# Variants of a minibinder against a flavin reductase like domain-containing protein

The target was a flavin reductase like domain-containing protein from Burkholderiales.

Target sequence: MIISDTVSKPRAPFKPNDTESLLNQEQQKQLRNTLASFATGVTVVTALNPEGSPLGVTVNSFASVSLDPPLVLWSQVNTAPSHSGFLKAKTIVINVLSAEQRRLAAQFSRPDVDKFAGISYSLAQCGTPVLEDCAATFICEIIDHYYGGDHTIHLCKINSFQGHAPHPLIYCRGTYIESDA

Starting minibinder: GEPLTIEDFQDLVRESPAYRFEDDEDPNLFYVIGLDKDGNEIADFLVARNLEHKDDDDPRFHLYEYSDDDGVYRLLVRNIDVDELVPNLFMEHV

Modelled complex:
Amino acid sequence: MIISDTVSKPRAPFKPNDTESLLNQEQQKQLRNTLASFATGVTVVTALNPEGSPLGVTVNSFASVSLDPPLVLWSQVNTAPSHSGFLKAKTIVINVLSAEQRRLAAQFSRPDVDKFAGISYSLAQCGTPVLEDCAATFICEIIDHYYGGDHTIHLCKINSFQGHAPHPLIYCRGTYIESDA
Amino acid sequence: GEPLTIEDFQDLVRESPAYRFEDDEDPNLFYVIGLDKDGNEIADFLVARNLEHKDDDDPRFHLYEYSDDDGVYRLLVRNIDVDELVPNLFMEHV
Repeated sequence: MIISDTVSKPRAPFKPNDTESLLNQEQQKQLRNTLASFATGVTVVTALNPEGSPLGVTVNSFASVSLDPPLVLWSQVNTAPSHSGFLKAKTIVINVLSAEQRRLAAQFSRPDVDKFAGISYSLAQCGTPVLEDCAATFICEIIDHYYGGDHTIHLCKINSFQGHAPHPLIYCRGTYIESDA
Repeated sequence: GEPLTIEDFQDLVRESPAYRFEDDEDPNLFYVIGLDKDGNEIADFLVARNLEHKDDDDPRFHLYEYSDDDGVYRLLVRNIDVDELVPNLFMEHV
């Protein structure tokens, strides 16, 4: 059998966890892996920095909050390079990726600076990038930020929304779920 | 956009301050070491080419994560392509 559930290789132990954490690193890995059993869509959140340069980040934390007022949220890790930009942003676009856009999901997951190189997009009225060929588009205003431990919860009001024909990209347990539709 | 190759992924890891790349003697294996803001190792992934997947135009990989409790790399994700490897290491999960 070529695949194995385990691989033995010599490795040094990790450093001890921060004593202020509720969970040690092994428990945090287990929590992350357990959370991954909840299948999600995949979004790219786009915005502009104050100086006008584009921001974009792939997240799977998008969730609906309310229909009236029309609210959604997403969570962003506090150490993300784009975090300060999203704290200052007003208009954002939440681009719900299609099943054909796994490469776009990978591009905007990267920490490097030129996520928009070679990417096809249009501009919203404010200049915020809108990714093409997505499953859905939400043009939003961030109205508040909440403490979420090692994440920030961004609460957003939907100003406009559009569902599109492409089927959404589905992510579960580190893999994309294929759809026959 | 051009398809991402495994070499593109390896370069992404090498260029990231969040990770350190390490080779293995087996060319079908390599390691991705997660680093905290102080440079301490906080995660250890092993990427293994799936040799049972015979399509050279669509190479697939197994992703393992080291378990300190068990002293071994445990299978985390089976049979994924490069487009799936990237978000496993880089997408912000909640």

All structures, and every gain, loss or lack of change in binding, were computed rather than measured.

1. With tryptophan in place of Asp83, in the binder's second helix, predicted affinity was essentially unchanged. Aspartate had rested against target Arg102 and Arg103, forming a salt bridge with the latter. Tryptophan touched both and reached target Ala106, so added surface may have offset the lost charge pair. The starting design remained the baseline.

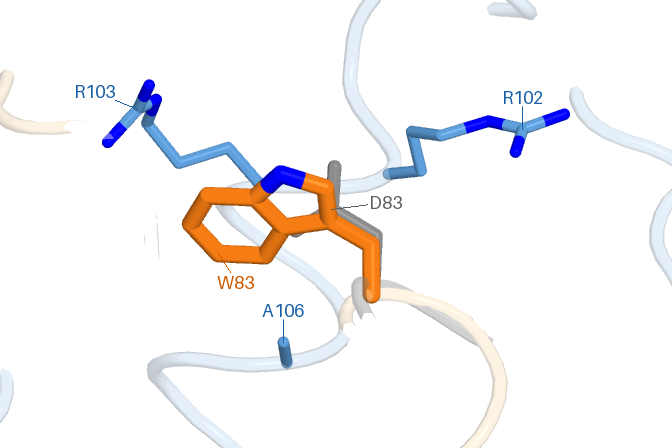
Tryptophan (orange) in place of binder Asp83 (gray), with target Arg102, Arg103 and Ala106 (blue). Only one of the repeated predictions is pictured each time, with dashes for its possible hydrogen bonds; the text goes by what most predictions agree on, which may be fewer bonds.

2. Lysine in place of Arg78, in the binder's fifth strand, was predicted to be tolerated, without benefit, and was not kept. Both long, basic side chains lay against target Ile3, suggesting that this contact did not need arginine's guanidinium group.

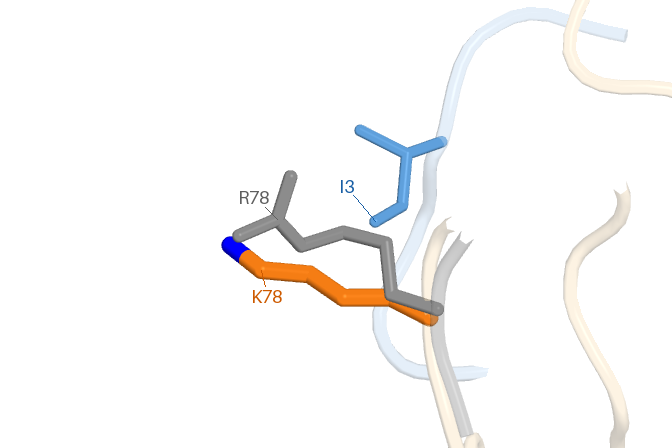
Lysine in place of binder Arg78, with target Ile3.

3. Serine in place of His93, in the binder's C-terminal tail, increased predicted affinity. Histidine had made a hydrogen bond through its backbone to target His151. Serine instead sat against target Val59 and Ser61 and formed hydrogen bonds with Asn60, including its backbone. A small hydroxyl side chain probably fitted this stretch more easily than an imidazole ring. Contacts with target Met1 also appeared elsewhere, but had brought no net gain in variant 1. This design became the baseline.

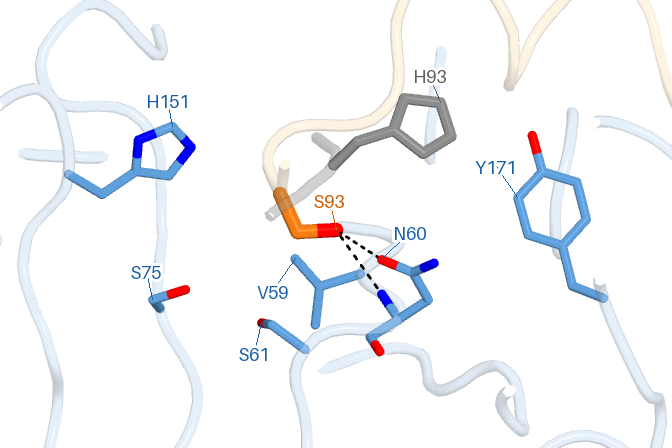
Serine in place of binder His93, with target Val59, Asn60, Ser61 and His151.

4. Aspartate in place of Ser67, in the binder's fourth strand, left computed binding level. A hydrogen bond to target Glu26 gave way to two neighboring negative charges. A new salt bridge between binder Asp68 and target Lys29 may have compensated. Serine was retained.

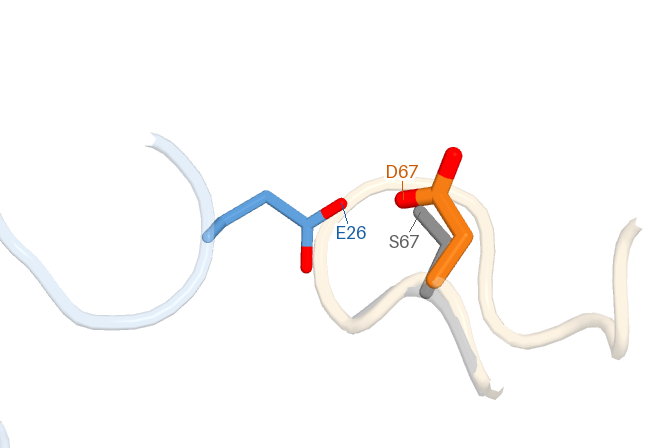
Aspartate in place of binder Ser67, with target Glu26.

5. With alanine in place of Pro87, in the binder's second helix, computed binding went up. Proline had touched target Ala106, whereas alanine lay against target Tyr171 and Tyr176. Alanine restores the backbone NH that proline lacks, which may have let the helix settle with a methyl group facing these aromatic residues. Among other shifts, binder Glu92 gained a backbone hydrogen bond with target Thr58, while binder Glu84 lost its hydrogen bond to target Thr175. The mutation was carried forward.

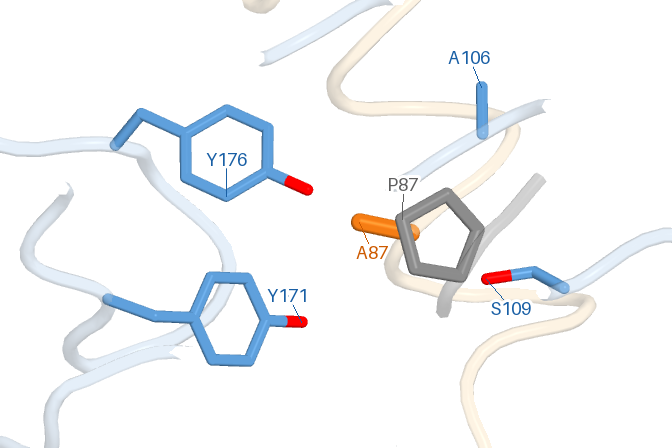
Alanine in place of binder Pro87, with target Ala106, Ser109, Tyr171 and Tyr176.

6. Arginine in place of Leu29, in the binder's second strand, made no appreciable difference to predicted affinity. Leucine had only grazed target Met1 and Lys9, and arginine merely brushed target Val7, so the position seemed peripheral. The baseline stood.

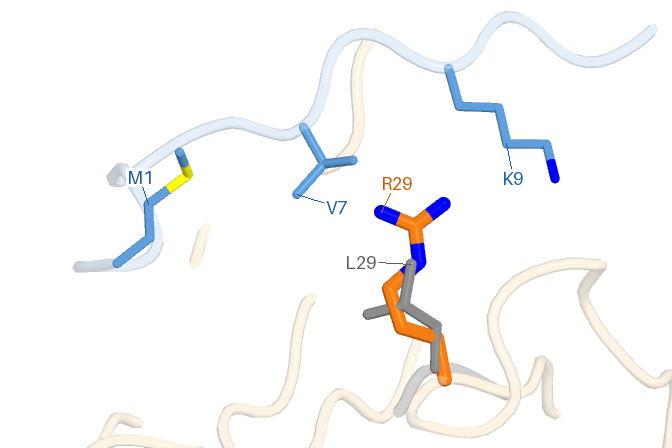
Arginine in place of binder Leu29, with target Met1, Val7 and Lys9.

7. Aspartate in place of Leu12, in the binder's first helix, was predicted to be advantageous. Leucine had leaned on target Arg110 without complementing its charge. Aspartate preserved that contact, added a salt bridge to the arginine and reached target Pro111. The charge pair plausibly explained the gain, even with binder Glu15 lying near the similarly charged target Asp112. The mutation joined the baseline.

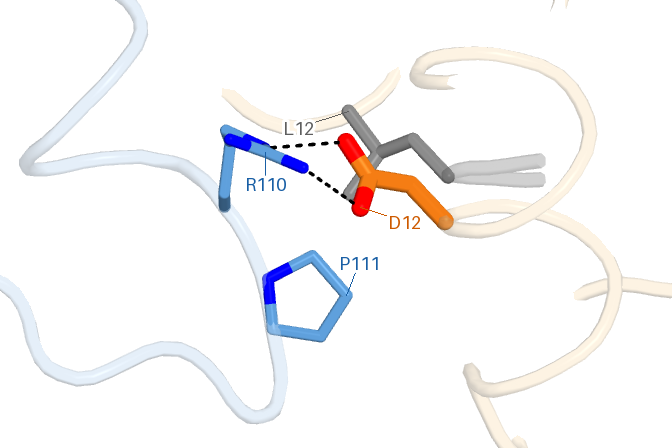
Aspartate in place of binder Leu12, with target Arg110 and Pro111.

8. With leucine in place of Ile42, in the binder's third strand, predicted affinity held steady. Isoleucine had contacted target Gln25, while its isomer only skimmed target Phe14, Gln25 and Lys29. The original contact apparently contributed little. Isoleucine stayed.

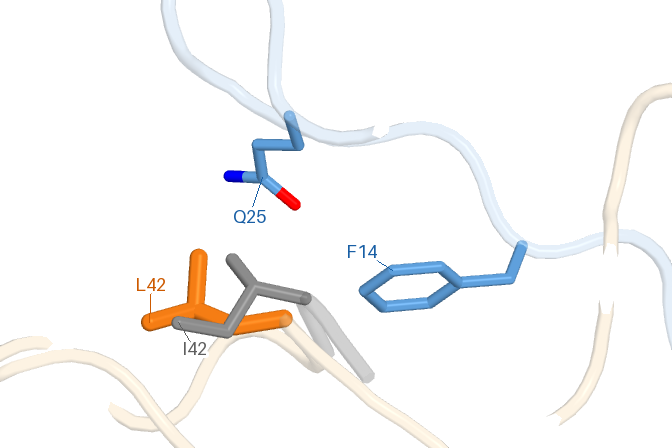
Leucine in place of binder Ile42, with target Phe14 and Gln25.

9. Glutamine in place of Glu92, in the binder's tail, was predicted to be neutral and was not adopted. Both residues lay against target Val57 and Val77, and glutamine showed the backbone hydrogen bond to target Thr58 already seen in variant 5. The negative charge thus appeared dispensable beside these nonpolar residues.

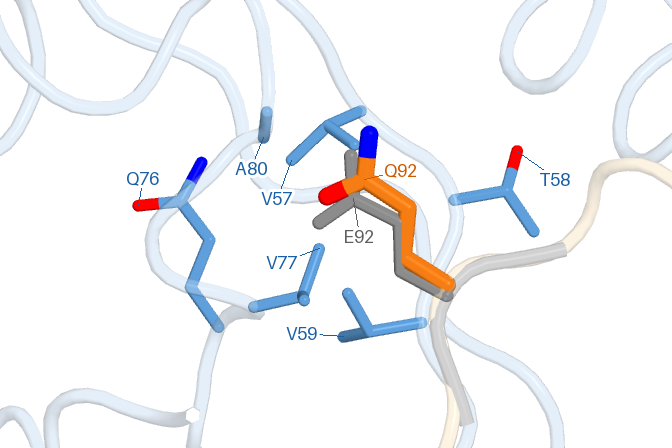
Glutamine in place of binder Glu92, with target Val57, Thr58 and Val77.

10. Leucine in place of binder Arg78 left predicted affinity about the same. Like arginine and lysine, leucine met target Ile3. An aliphatic segment, common to all three, seemed sufficient regardless of charge. The baseline kept arginine.

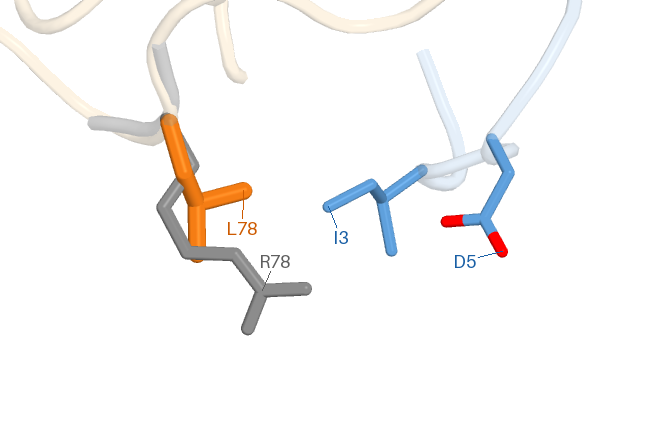
Leucine in place of binder Arg78, with target Ile3 and Asp5.

11. With tyrosine in place of Val86, in the binder's second helix, predicted affinity was higher. Valine had contacted target Ala106, and tyrosine extended from there to target Arg110. Aromatic rings often lie favorably against arginine, which may account for the improvement. Binder Leu4 also gained contact with target Ala106, and binder Met91 exchanged target Val42 and Tyr176 for Val59. This variant became the baseline.

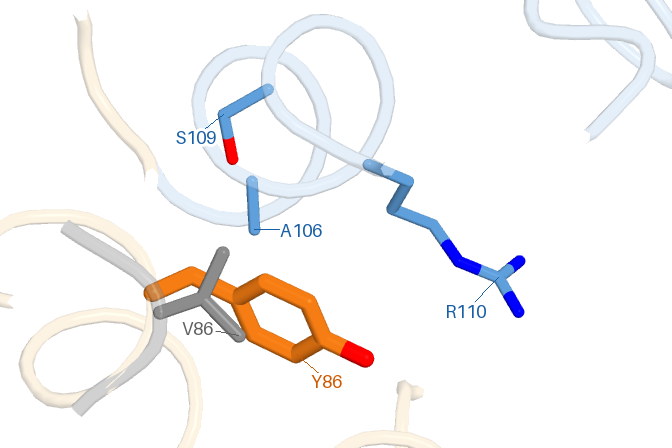
Tyrosine in place of binder Val86, with target Ala106, Ser109 and Arg110.

12. Lysine in place of Arg74, in the binder's fifth strand, had little effect on computed binding. Arginine had rested on target Thr6, whereas lysine made only glancing contact with target Asp5 and Thr6. Binder Asp44 and Asp68 also lost touch with target Phe14, suggesting that none of these contacts was decisive. The mutation was set aside.

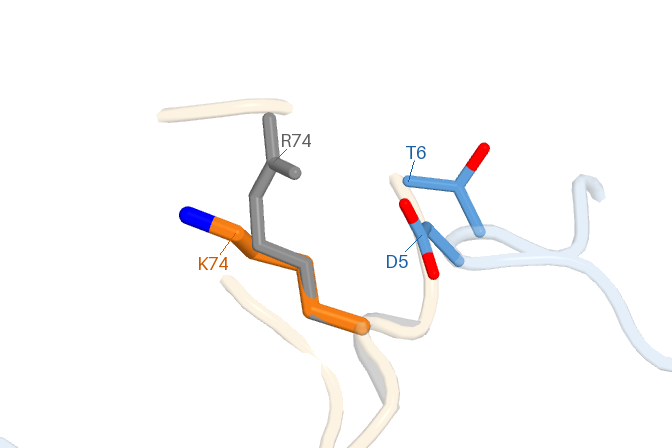
Lysine in place of binder Arg74, with target Asp5 and Thr6.

13. Glutamine in place of Tyr66, in the binder's fourth strand, was predicted to be tolerated but no better. Tyrosine's contact with target Arg11 disappeared, while the hydrogen bond from its backbone to target Lys29 survived. Target Arg11 gained contact with binder Tyr31 and switched its salt bridge from binder Glu41 to Glu22, perhaps cushioning the loss. Tyrosine was retained.

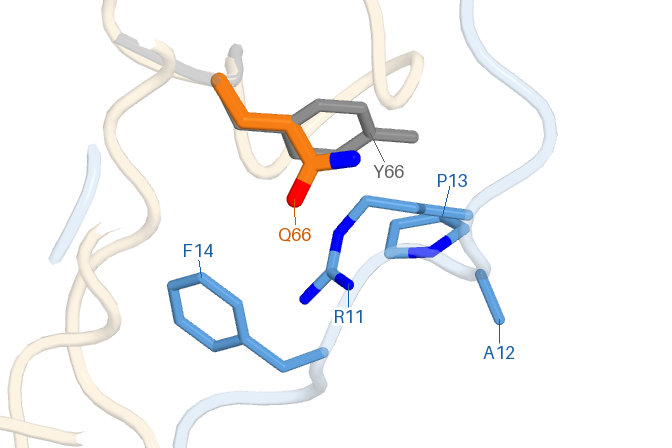
Glutamine in place of binder Tyr66, with target Arg11, Ala12, Pro13 and Phe14.

14. With arginine in place of Glu52, in a binder loop, predicted affinity scarcely moved. Glutamate had hardly reached target Ile2 and Ile3, and arginine only grazed Ile2. With no charged target partner in contact, reversing the charge probably mattered little. The baseline was unchanged.

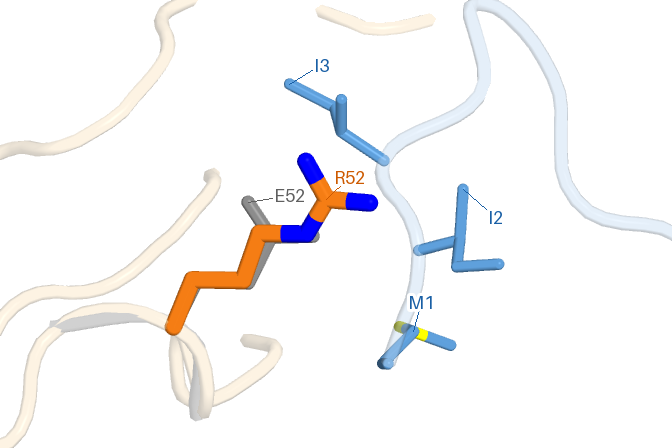
Arginine in place of binder Glu52, with target Met1, Ile2 and Ile3.

15. With proline in place of Asp8, in the binder's first helix, computed binding went down sharply. Neither residue contacted the target consistently, so the effect was probably indirect. Binder Leu4 lost target Ala106 and Arg110, and binder Asp12 lost its salt bridge to that arginine. Proline may have distorted the helix that positioned them. New contacts from binder Asp23 to target Lys9, and from binder Ile33 to target Ala12 and Phe14, did not compensate. The mutation was discarded.

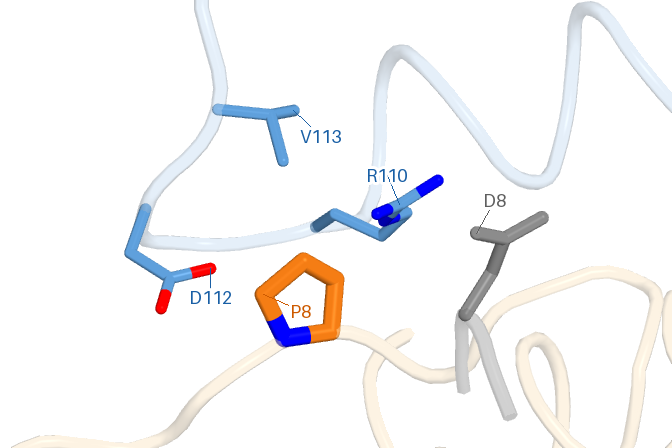
Proline in place of binder Asp8, with the previous binder superimposed on the new pose beside target Arg110, Asp112 and Val113.

16. Glutamate in place of binder Tyr66 gave a predicted affinity comparable to the baseline's and was not kept. Like glutamine, it preserved the backbone hydrogen bond to target Lys29 but lost contact with target Arg11, forming no salt bridge despite its charge. Both results suggested that the aromatic ring was dispensable.

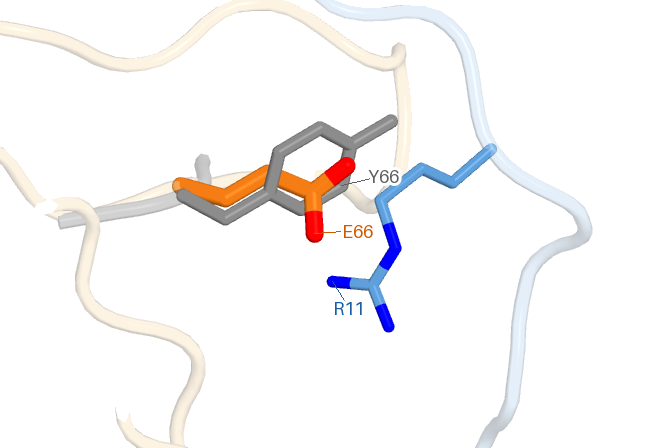
Glutamate in place of binder Tyr66, with target Arg11.

The best design overall was variant 11, which combined aspartate in place of Leu12, tyrosine in place of Val86, alanine in place of Pro87 and serine in place of His93. Its predicted affinity was far higher than that of the starting design, and its interface was modelled with confidence.

Final sequence: GEPLTIEDFQDDVRESPAYRFEDDEDPNLFYVIGLDKDGNEIADFLVARNLEHKDDDDPRFHLYEYSDDDGVYRLLVRNIDVDELYANLFMESV

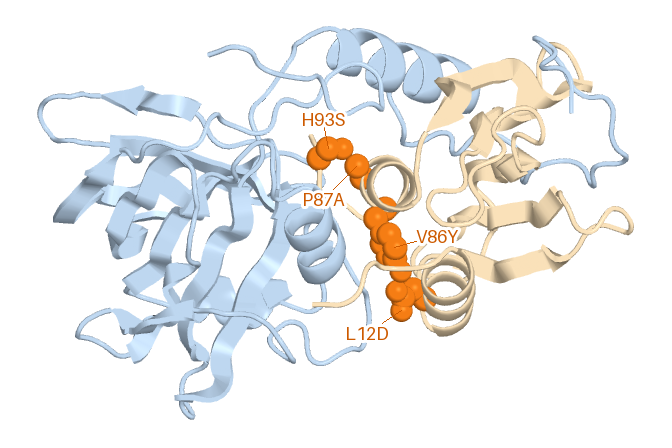
The final complex, with the target in pale blue, the binder in pale orange and side chains that differ from the start as orange spheres.

In the final model, binder Tyr73 and Leu75 paired backbone to backbone with target Val7 and Asp5. Acidic binder residues met basic target residues: Asp24 with Lys9, Glu41 and Asp44 with Arg11, Glu65 with Arg32, and Asp81 and Glu84 with Arg102. Binder Phe90 covered target Ser109 and Pro111, and binder Met91 lay against target Thr58, Val59, Asn60 and Tyr171. These binder positions made up much of the interface but were never varied, so their individual importance remained untested.

The predictions favored engaging target Arg110 with both an acidic side chain at binder position 12 and an aromatic one at 86. They also favored a small, helix-compatible residue at 87, facing target Tyr171 and Tyr176, and a small polar one at 93. The reason for the latter remained uncertain, since binder Ser93 showed only the backbone hydrogen bond to target His151 in the final model. The substitutions tried at binder positions 29, 42, 52, 66, 67, 74, 78, 83 and 92 offered no predicted advantage. The clearest thing to avoid was proline in the helices, which was disfavored at both 8 and 87, even though position 8 had no steady contact with the target.